Mutating a minibinder against an Aeromonas CheW-like protein

The target was a CheW-like domain-containing protein from Aeromonas, possibly a single domain of it.

Target sequence: MDIIMNNIGSQAGESSASNYFMFRLNAGDSQYFAIDASEIKEIIVAPRLNKLPGYKGLVEGAFSLRESVVSVVDTCVAIGKRAMSPDDKKFVVVIERDKKLFGLMAAQVASIFSKNKSELLPPPPSLGSRHCITAIFNHHPDGDSKGQGRLVSVLDTGQILTSIG

Starting binder sequence: MRLRFTGRRLADGTSRLFRVRDLDDPDADRPRYEVFAIRRRDAPDGTLRVFIFELDGRDRVAYIPVVDVPLAEFGEAELTRLVREAAR

Predicted structure:
């Protein structure tokens, strides 16, 4: 068993890099989205959701995660798009923020990548605070810096949480 | 299963990625899992949050037991245990 273990978690240094969890909202679409991986409590296969009476659009429902109730949003709706296809509602990314839990529906998980602050660009005005996008970046797969890369939109999980109310 | 881990440091300087091969697999040259050990900034003792992805070619089938592991317990034995549990 060969493991290369080097000062995991003990290397104290100032770094502007954050780890981003990348995912898709539509398995057939080239658009990728990301959140700061440090905000993720859990990623699960989408469970059966209890529908919330009287709510429309944004909140899909809720489920029990141990002793907590987790509200799950349709992530496309949260960012100002049409609702996700039922076939794309495959995973829930559970976010912990301000001691509250909520879930983001996702179609496909991709990976975790590190990006420095200097690689983050402001979103176009049409995507800013109105569409819960806080930044964008261009992502090139490992070892391929020649291509156009893939444009990734970073979700504003704080704004999404506020929208749930 | 006999596992081989190949790790590298992520750009934040503290988090790690491990590619995991199952040596009993006929296609042992291809990674079967990726394990991310992400430093939790809000945990006081350097707890690592471990994400495990199962690989199917280039696609990740999200099988992700997200587990918080104290740094003092993090090592080959714990990684092997977590991957074996994820593989069940």
């Amino acid at each position: 068993m060969d493991i290369i273990m080097n000062n995991i978690g003990s290397q104290a240094g100032e770094s502007s890099a954050s780890n981003y969890f990348m995912f898709r909202l539509n398995a057939g679409d080239s658009q990728y989205f990301a959140i700061d991986a440090s905000e993720i409590k859990e990623i699960i296969v989408a469970p059966r959701l209890n529908k919330l009476p009287g709510y429309k659009g944004l909140v899909e429902g809720a489920f029990s995660l141990r002793e907590s109730v987790v509200s799950v949003v349709d992530t496309c709706v949260a960012i100002g798009k049409r609702a996700m296809s039922p076939d794309d509602k495959k995973f829930v990314v559970v976010i912990e923020r301000d001691k509250k839990l909520f879930g983001l529906m996702a179609a496909q998980v991709a990976s975790i990548f590190s990006k420095n602050k200097s690689e983050l660009l402001p979103p176009p005005p049409s995507l800013g605070s109105r569409h819960c996008i806080t930044a964008i970046f261009n992502h090139h797969p490992d070892g391929d810096s020649k291509g156009q890369g893939r444009l990734v939109s970073v979700l504003d999980t704080g704004q999404i949480l506020t929208s749930i109310g | 299963m006999r596992l081989r881990f190949t790790g590298r440091r992520l750009a934040d300087g503290t988090s790690r990625l491990f590619r995991v091969r199952d040596l009993d697999d006929p296609d042992a040259d291809r990674p079967r899992y990726e394990v991310f050990a992400i430093r939790r900034r809000d945990a006081p003792d350097g707890t690592l949050r471990v994400f495990i992805f199962e690989l199917d070619g280039r696609d990740r089938v999200a099988y992700i037991p997200v587990v918080d592991v104290p740094l003092a317990e993090f090592g080959e034995a714990e990684l092997t245990r977590l991957v074996r549990e994820a593989a069940r």

Every structure and outcome here came from a computer prediction of the interface, and none from a laboratory experiment.

1. We began with the binder mutation F51V, and the result was a loss of predicted binding relative to the starting design. F51, on the binder's fourth strand, had rested against the target's I40 and I43. With valine, the binder could no longer be placed reliably. The short side chain probably could not cover those greasy residues as the ring had, and the starting design stayed ahead.

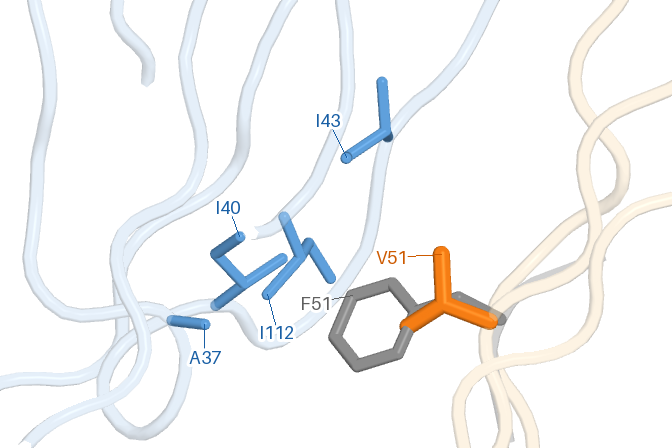
Binder mutation F51V near target A37, I40, I43 and I112, with the old side chain gray, the new one orange and the target's residues blue. These views use one predicted model apiece and draw its polar contacts as dashes; the text goes by what most predictions agree on, which may be fewer bonds.

2. Predicted affinity for the candidate with R60I and L71F stayed about the same. On strand 5, R60 had lain against target A110 and S111 and hydrogen-bonded to both, whereas isoleucine kept only the packing with S111. Loop residue 71 lost a faint touch on target S10. The binder shifted, and its R41 formed a salt bridge with target E39, perhaps offsetting the losses. Neither mutation was kept.

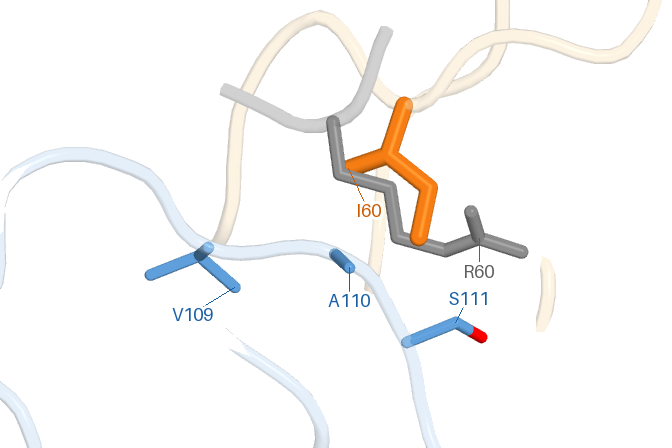
R60I beside target V109, A110 and S111.

3. For L3I, D12Q and G13H together, predicted binding was lower. Binder L3 and G13 had only grazed the target, but D12, in a loop, had hydrogen-bonded to target N19. Disturbing that bond or the flexible glycine next door may have mattered. With no trustworthy model of the complex, we could not single out a cause, and all three were dropped.

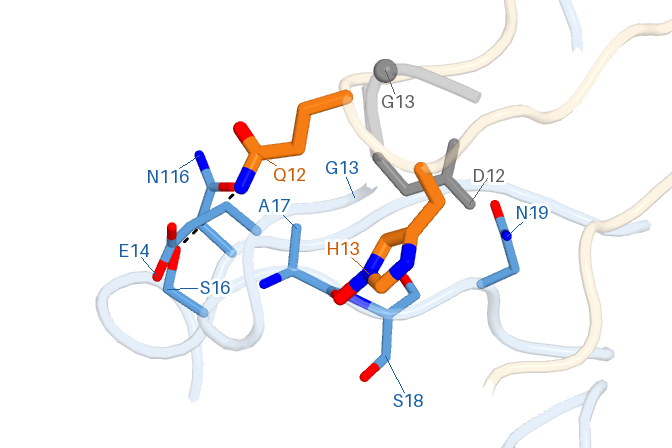
D12Q and G13H near target G13, A17, S18 and N19.

4. With R16Y, F51S and F53M, binding was expected to be poorer. On strand 2, R16 had just brushed target N7 and I8, while on strand 4, F51 had covered target I40 and I43 and F53 had met target F21. No dependable binding position emerged. Removing both rings was the likely trouble, which left R16Y hard to judge, and we still had the starting design.

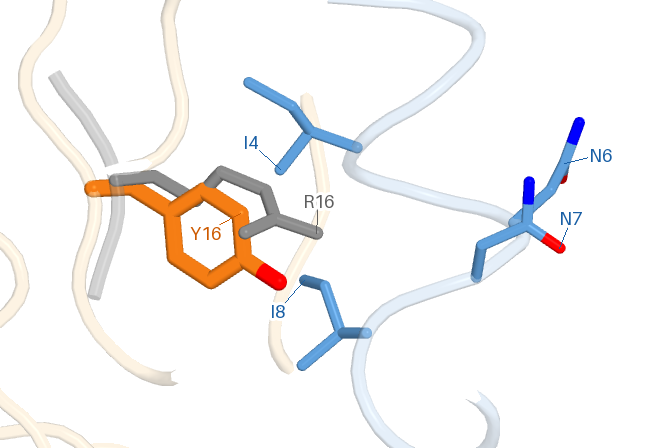
R16Y near target I4, N6, N7 and I8.

5. The verdict on R16Y with I64V was improved predicted binding. Where arginine had hardly made contact, the tyrosine lay across target I4 and I8 and hydrogen-bonded to the backbone of target G9. That suited a residue with a nonpolar ring and a polar tip. In a binder loop, V64 settled against target I43, which isoleucine had only skimmed. Either could have contributed, and this pair became the best design so far.

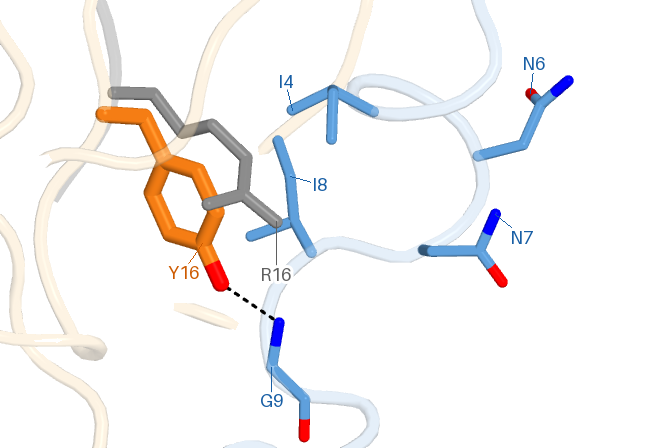
R16Y alongside target I4, N7, I8 and G9.

6. Next came R60E, A62T and Y63E, all on strand 5, and relative to the best design so far, predicted binding improved. Position 60 gave up its contacts with target A110 and S111, T62 grazed target F91, and position 63 stayed clear of the target. Elsewhere, binder V66 reached target I43 and binder R49 met target K41. The contacts offered no clear explanation for the gain. All three mutations were carried forward.

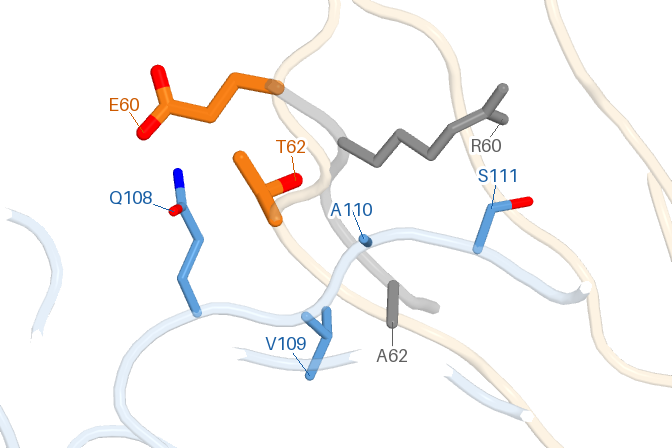
R60E and A62T near target Q108, V109, A110 and S111.

7. When F18M, E60S and V66G were examined, the result was a large loss of predicted binding. F18, on strand 2, had nestled among target I4, M5 and I8, and V66, on strand 6, had leaned on target E42 and I43. E60 had held no lasting contact. The candidate could not be positioned with any certainty, plausibly because it weakened two separate nonpolar patches at once, and it was discarded.

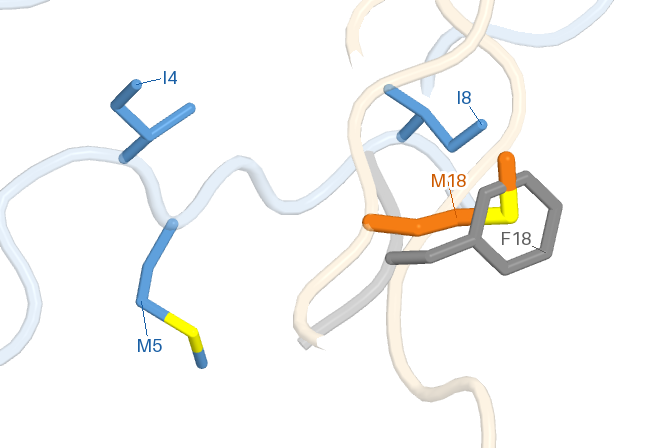
F18M facing target I4, M5 and I8.

8. Predicted affinity for the candidate with F5Y, T14N and L17R went up. On strand 1, the tyrosine sat against target M5 just as phenylalanine had. Loop residue 14 still only brushed target Q11, and residue 17, on strand 2, remained out of contact. The contacts therefore did not account for the improvement, but this became the best design so far.

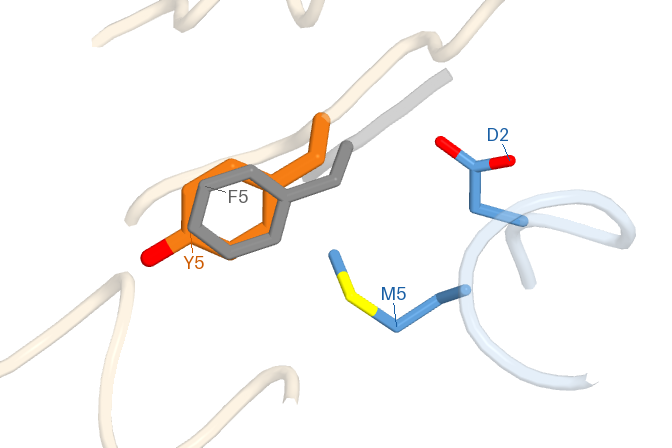
F5Y beside target D2 and M5.

9. For F51L alone, predicted binding was much lower. In the best design so far, F51 spanned target I40, I43 and I112. Leucine held on to I40 and I112 but lost I43. Taken with the valine result, this suggested that being hydrophobic was not enough here, and that the site needed the breadth of the ring. Phenylalanine stayed.

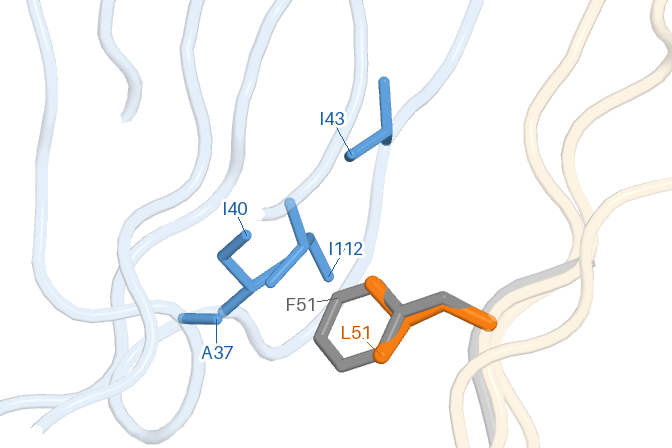
F51L among target A37, I40, I43 and I112.

10. With G13M, Y16L and V66A, binding was expected to be far poorer. L16 still met target I4 and I8 but, lacking a hydroxyl, lost the hydrogen bond to the backbone of target G9. A66 kept target E42 and let go of I43, while M13 merely grazed target Q11. Binder F74 also came away from target I8. These losses may have added up, and none of the mutations was kept.

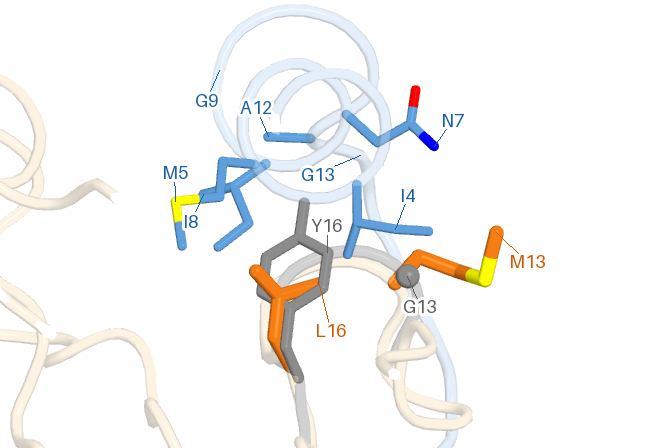
Y16L and G13M near target I4, I8, G9, A12 and G13.

11. The verdict on R8S, D12S and F53Y was greatly reduced predicted binding. Position 8, on strand 1, remained marginal to target I4. S12 stayed against target A17 but lost the aspartate's hydrogen bond to target N19. Y53 kept the ring's contacts with target F21, A110, S111 and I112 and added a hydrogen bond to the A110 backbone. That new bond did not rescue the candidate, which may have suffered from losing N19 or from burying a hydroxyl. We set it aside.

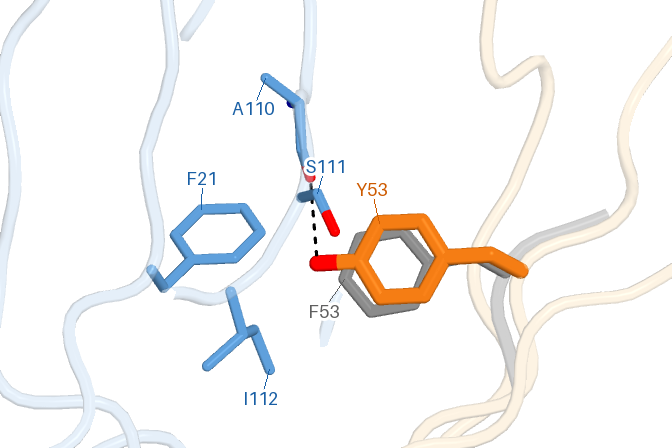
F53Y against target F21, A110, S111 and I112.

12. Then came Y5F, Y16R and F74L, and predicted binding remained roughly unchanged. Position 5 lost target M5, position 16 lost target I4, I8 and G9, and loop position 74 lost target I8. The contacts did not explain why so much could go at so little cost, and the result cautioned against calling Y16 essential. The best design so far was retained.

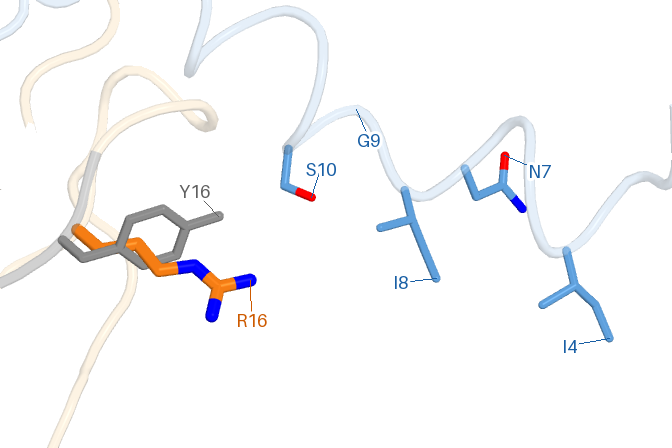
Y16R near target I4, N7, I8, G9 and S10.

13. When E63R was examined on its own, the result was a gain in predicted binding. The glutamate on strand 5 had just skimmed target V45, and the arginine made no persistent contact. Reversing the charge might have helped at longer range or within the binder itself, but the contacts gave no answer. R63 was carried forward.

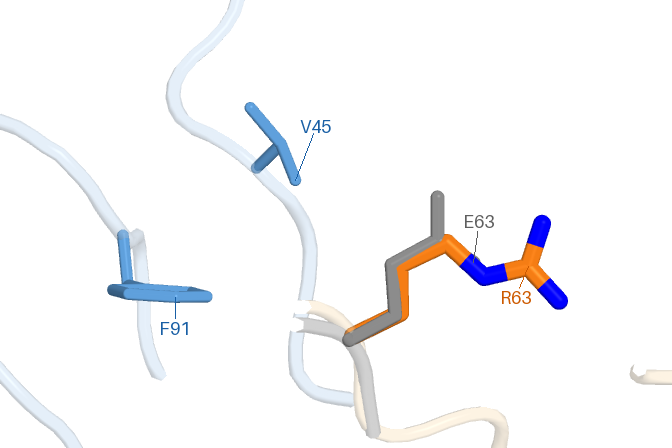
E63R near target V45 and F91.

14. Predicted affinity for the candidate with E34M, F36Q and L79E went down sharply. On strand 3, position 34 still only brushed target S111, while Q36 kept contact with target I112 and added a hydrogen bond to its backbone. In the binder's helix, E79 lost the hold leucine had on target M5. The binder shifted, and its G7 and D12 lost their hydrogen bonds to target D2 and N19. Polar side chains probably suited those greasy spots poorly, and the candidate was dropped.

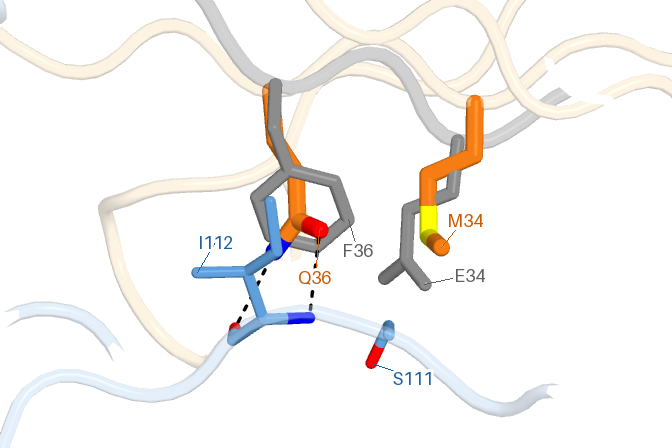
F36Q and E34M beside target S111 and I112.

15. For L10I, E60A and E76Q, predicted binding was far lower. Loop residue I10 drew closer to target S114, and A60 lost the glutamate's slight touch on target Q108. In the helix, E76 had lain along target M1 and M5, but glutamine held neither. Binder Y16 also lost its hydrogen bond to target G9. A looser grip on the target's N-terminal stretch, or the removal of two negative charges, might have been responsible. None was kept.

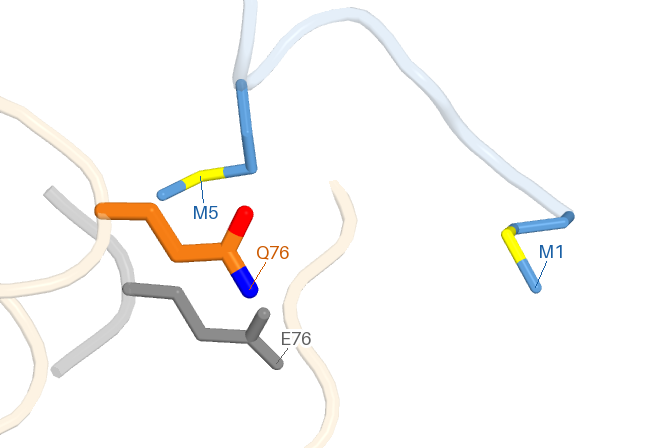
E76Q near target M1 and M5.

16. With N14V and Y16R, binding was expected to be much poorer. V14 gained contact with target A12. R16 kept target I8 but lost I4, and its hydrogen bond went to the backbone of target N7 in place of G9. Binder G7, D12 and F18 also lost contacts. Because Y16R had been tolerated in candidate 12, its effect may have depended on the accompanying mutations, or N14V may have done the harm. Both were rejected.

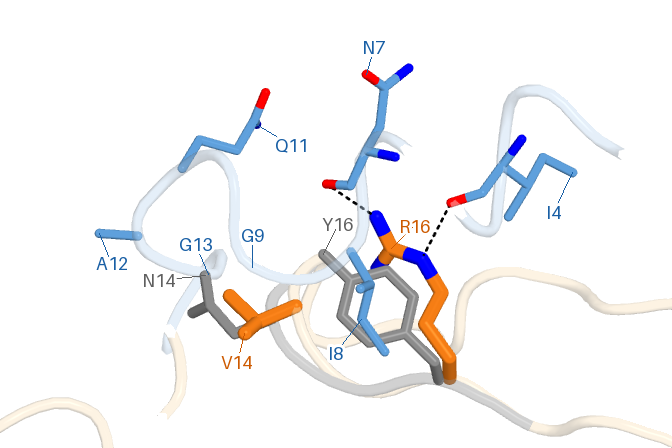
Y16R and N14V near target I4, N7, I8, G9 and A12.

The best design overall was candidate 13, which differed from the start by F5Y, T14N, R16Y, L17R, R60E, A62T, Y63R and I64V. Its interface was modelled with confidence, and its predicted binding was far better than that of the starting design.

Final binder sequence: MRLRYTGRRLADGNSYRFRVRDLDDPDADRPRYEVFAIRRRDAPDGTLRVFIFELDGRDEVTRVPVVDVPLAEFGEAELTRLVREAAR

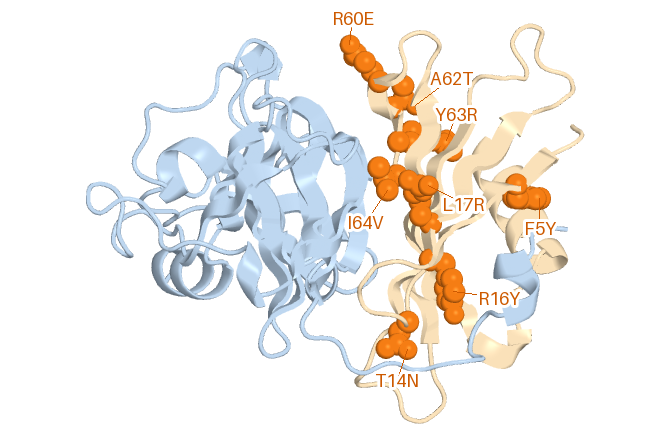
The whole final complex, with the target pale blue, the binder pale orange and the side chains that differ from the start as orange spheres.

So what did this target want? Above all, the predictions favored broad nonpolar cover for its I40, I43, I112 and F21. The binder supplied this with F51 and F53, supported by F36, I38, V64 and V66. The evidence was firmest for phenylalanine at 51, where both valine and leucine lowered predicted binding on their own.

The predictions also favored covering the target's N-terminal M1, I4, M5 and I8, here with binder Y16, F18, F74, E76 and L79, although one candidate gave up several of these contacts at little cost. Hydrogen bonds from binder G7, D12, Y16 and R49 to target D2, N19, G9 and I40, respectively, completed the interface, and both candidates that replaced D12 fared worse. At binder position 63, arginine was preferred to glutamate without any direct contact.

What the predictions discouraged was shrinking the ring at 51 and, less certainly, trimming V66 or putting more polar side chains against the target's greasy residues. A new hydrogen bond from binder position 36 or 53 was no guarantee of better predicted binding.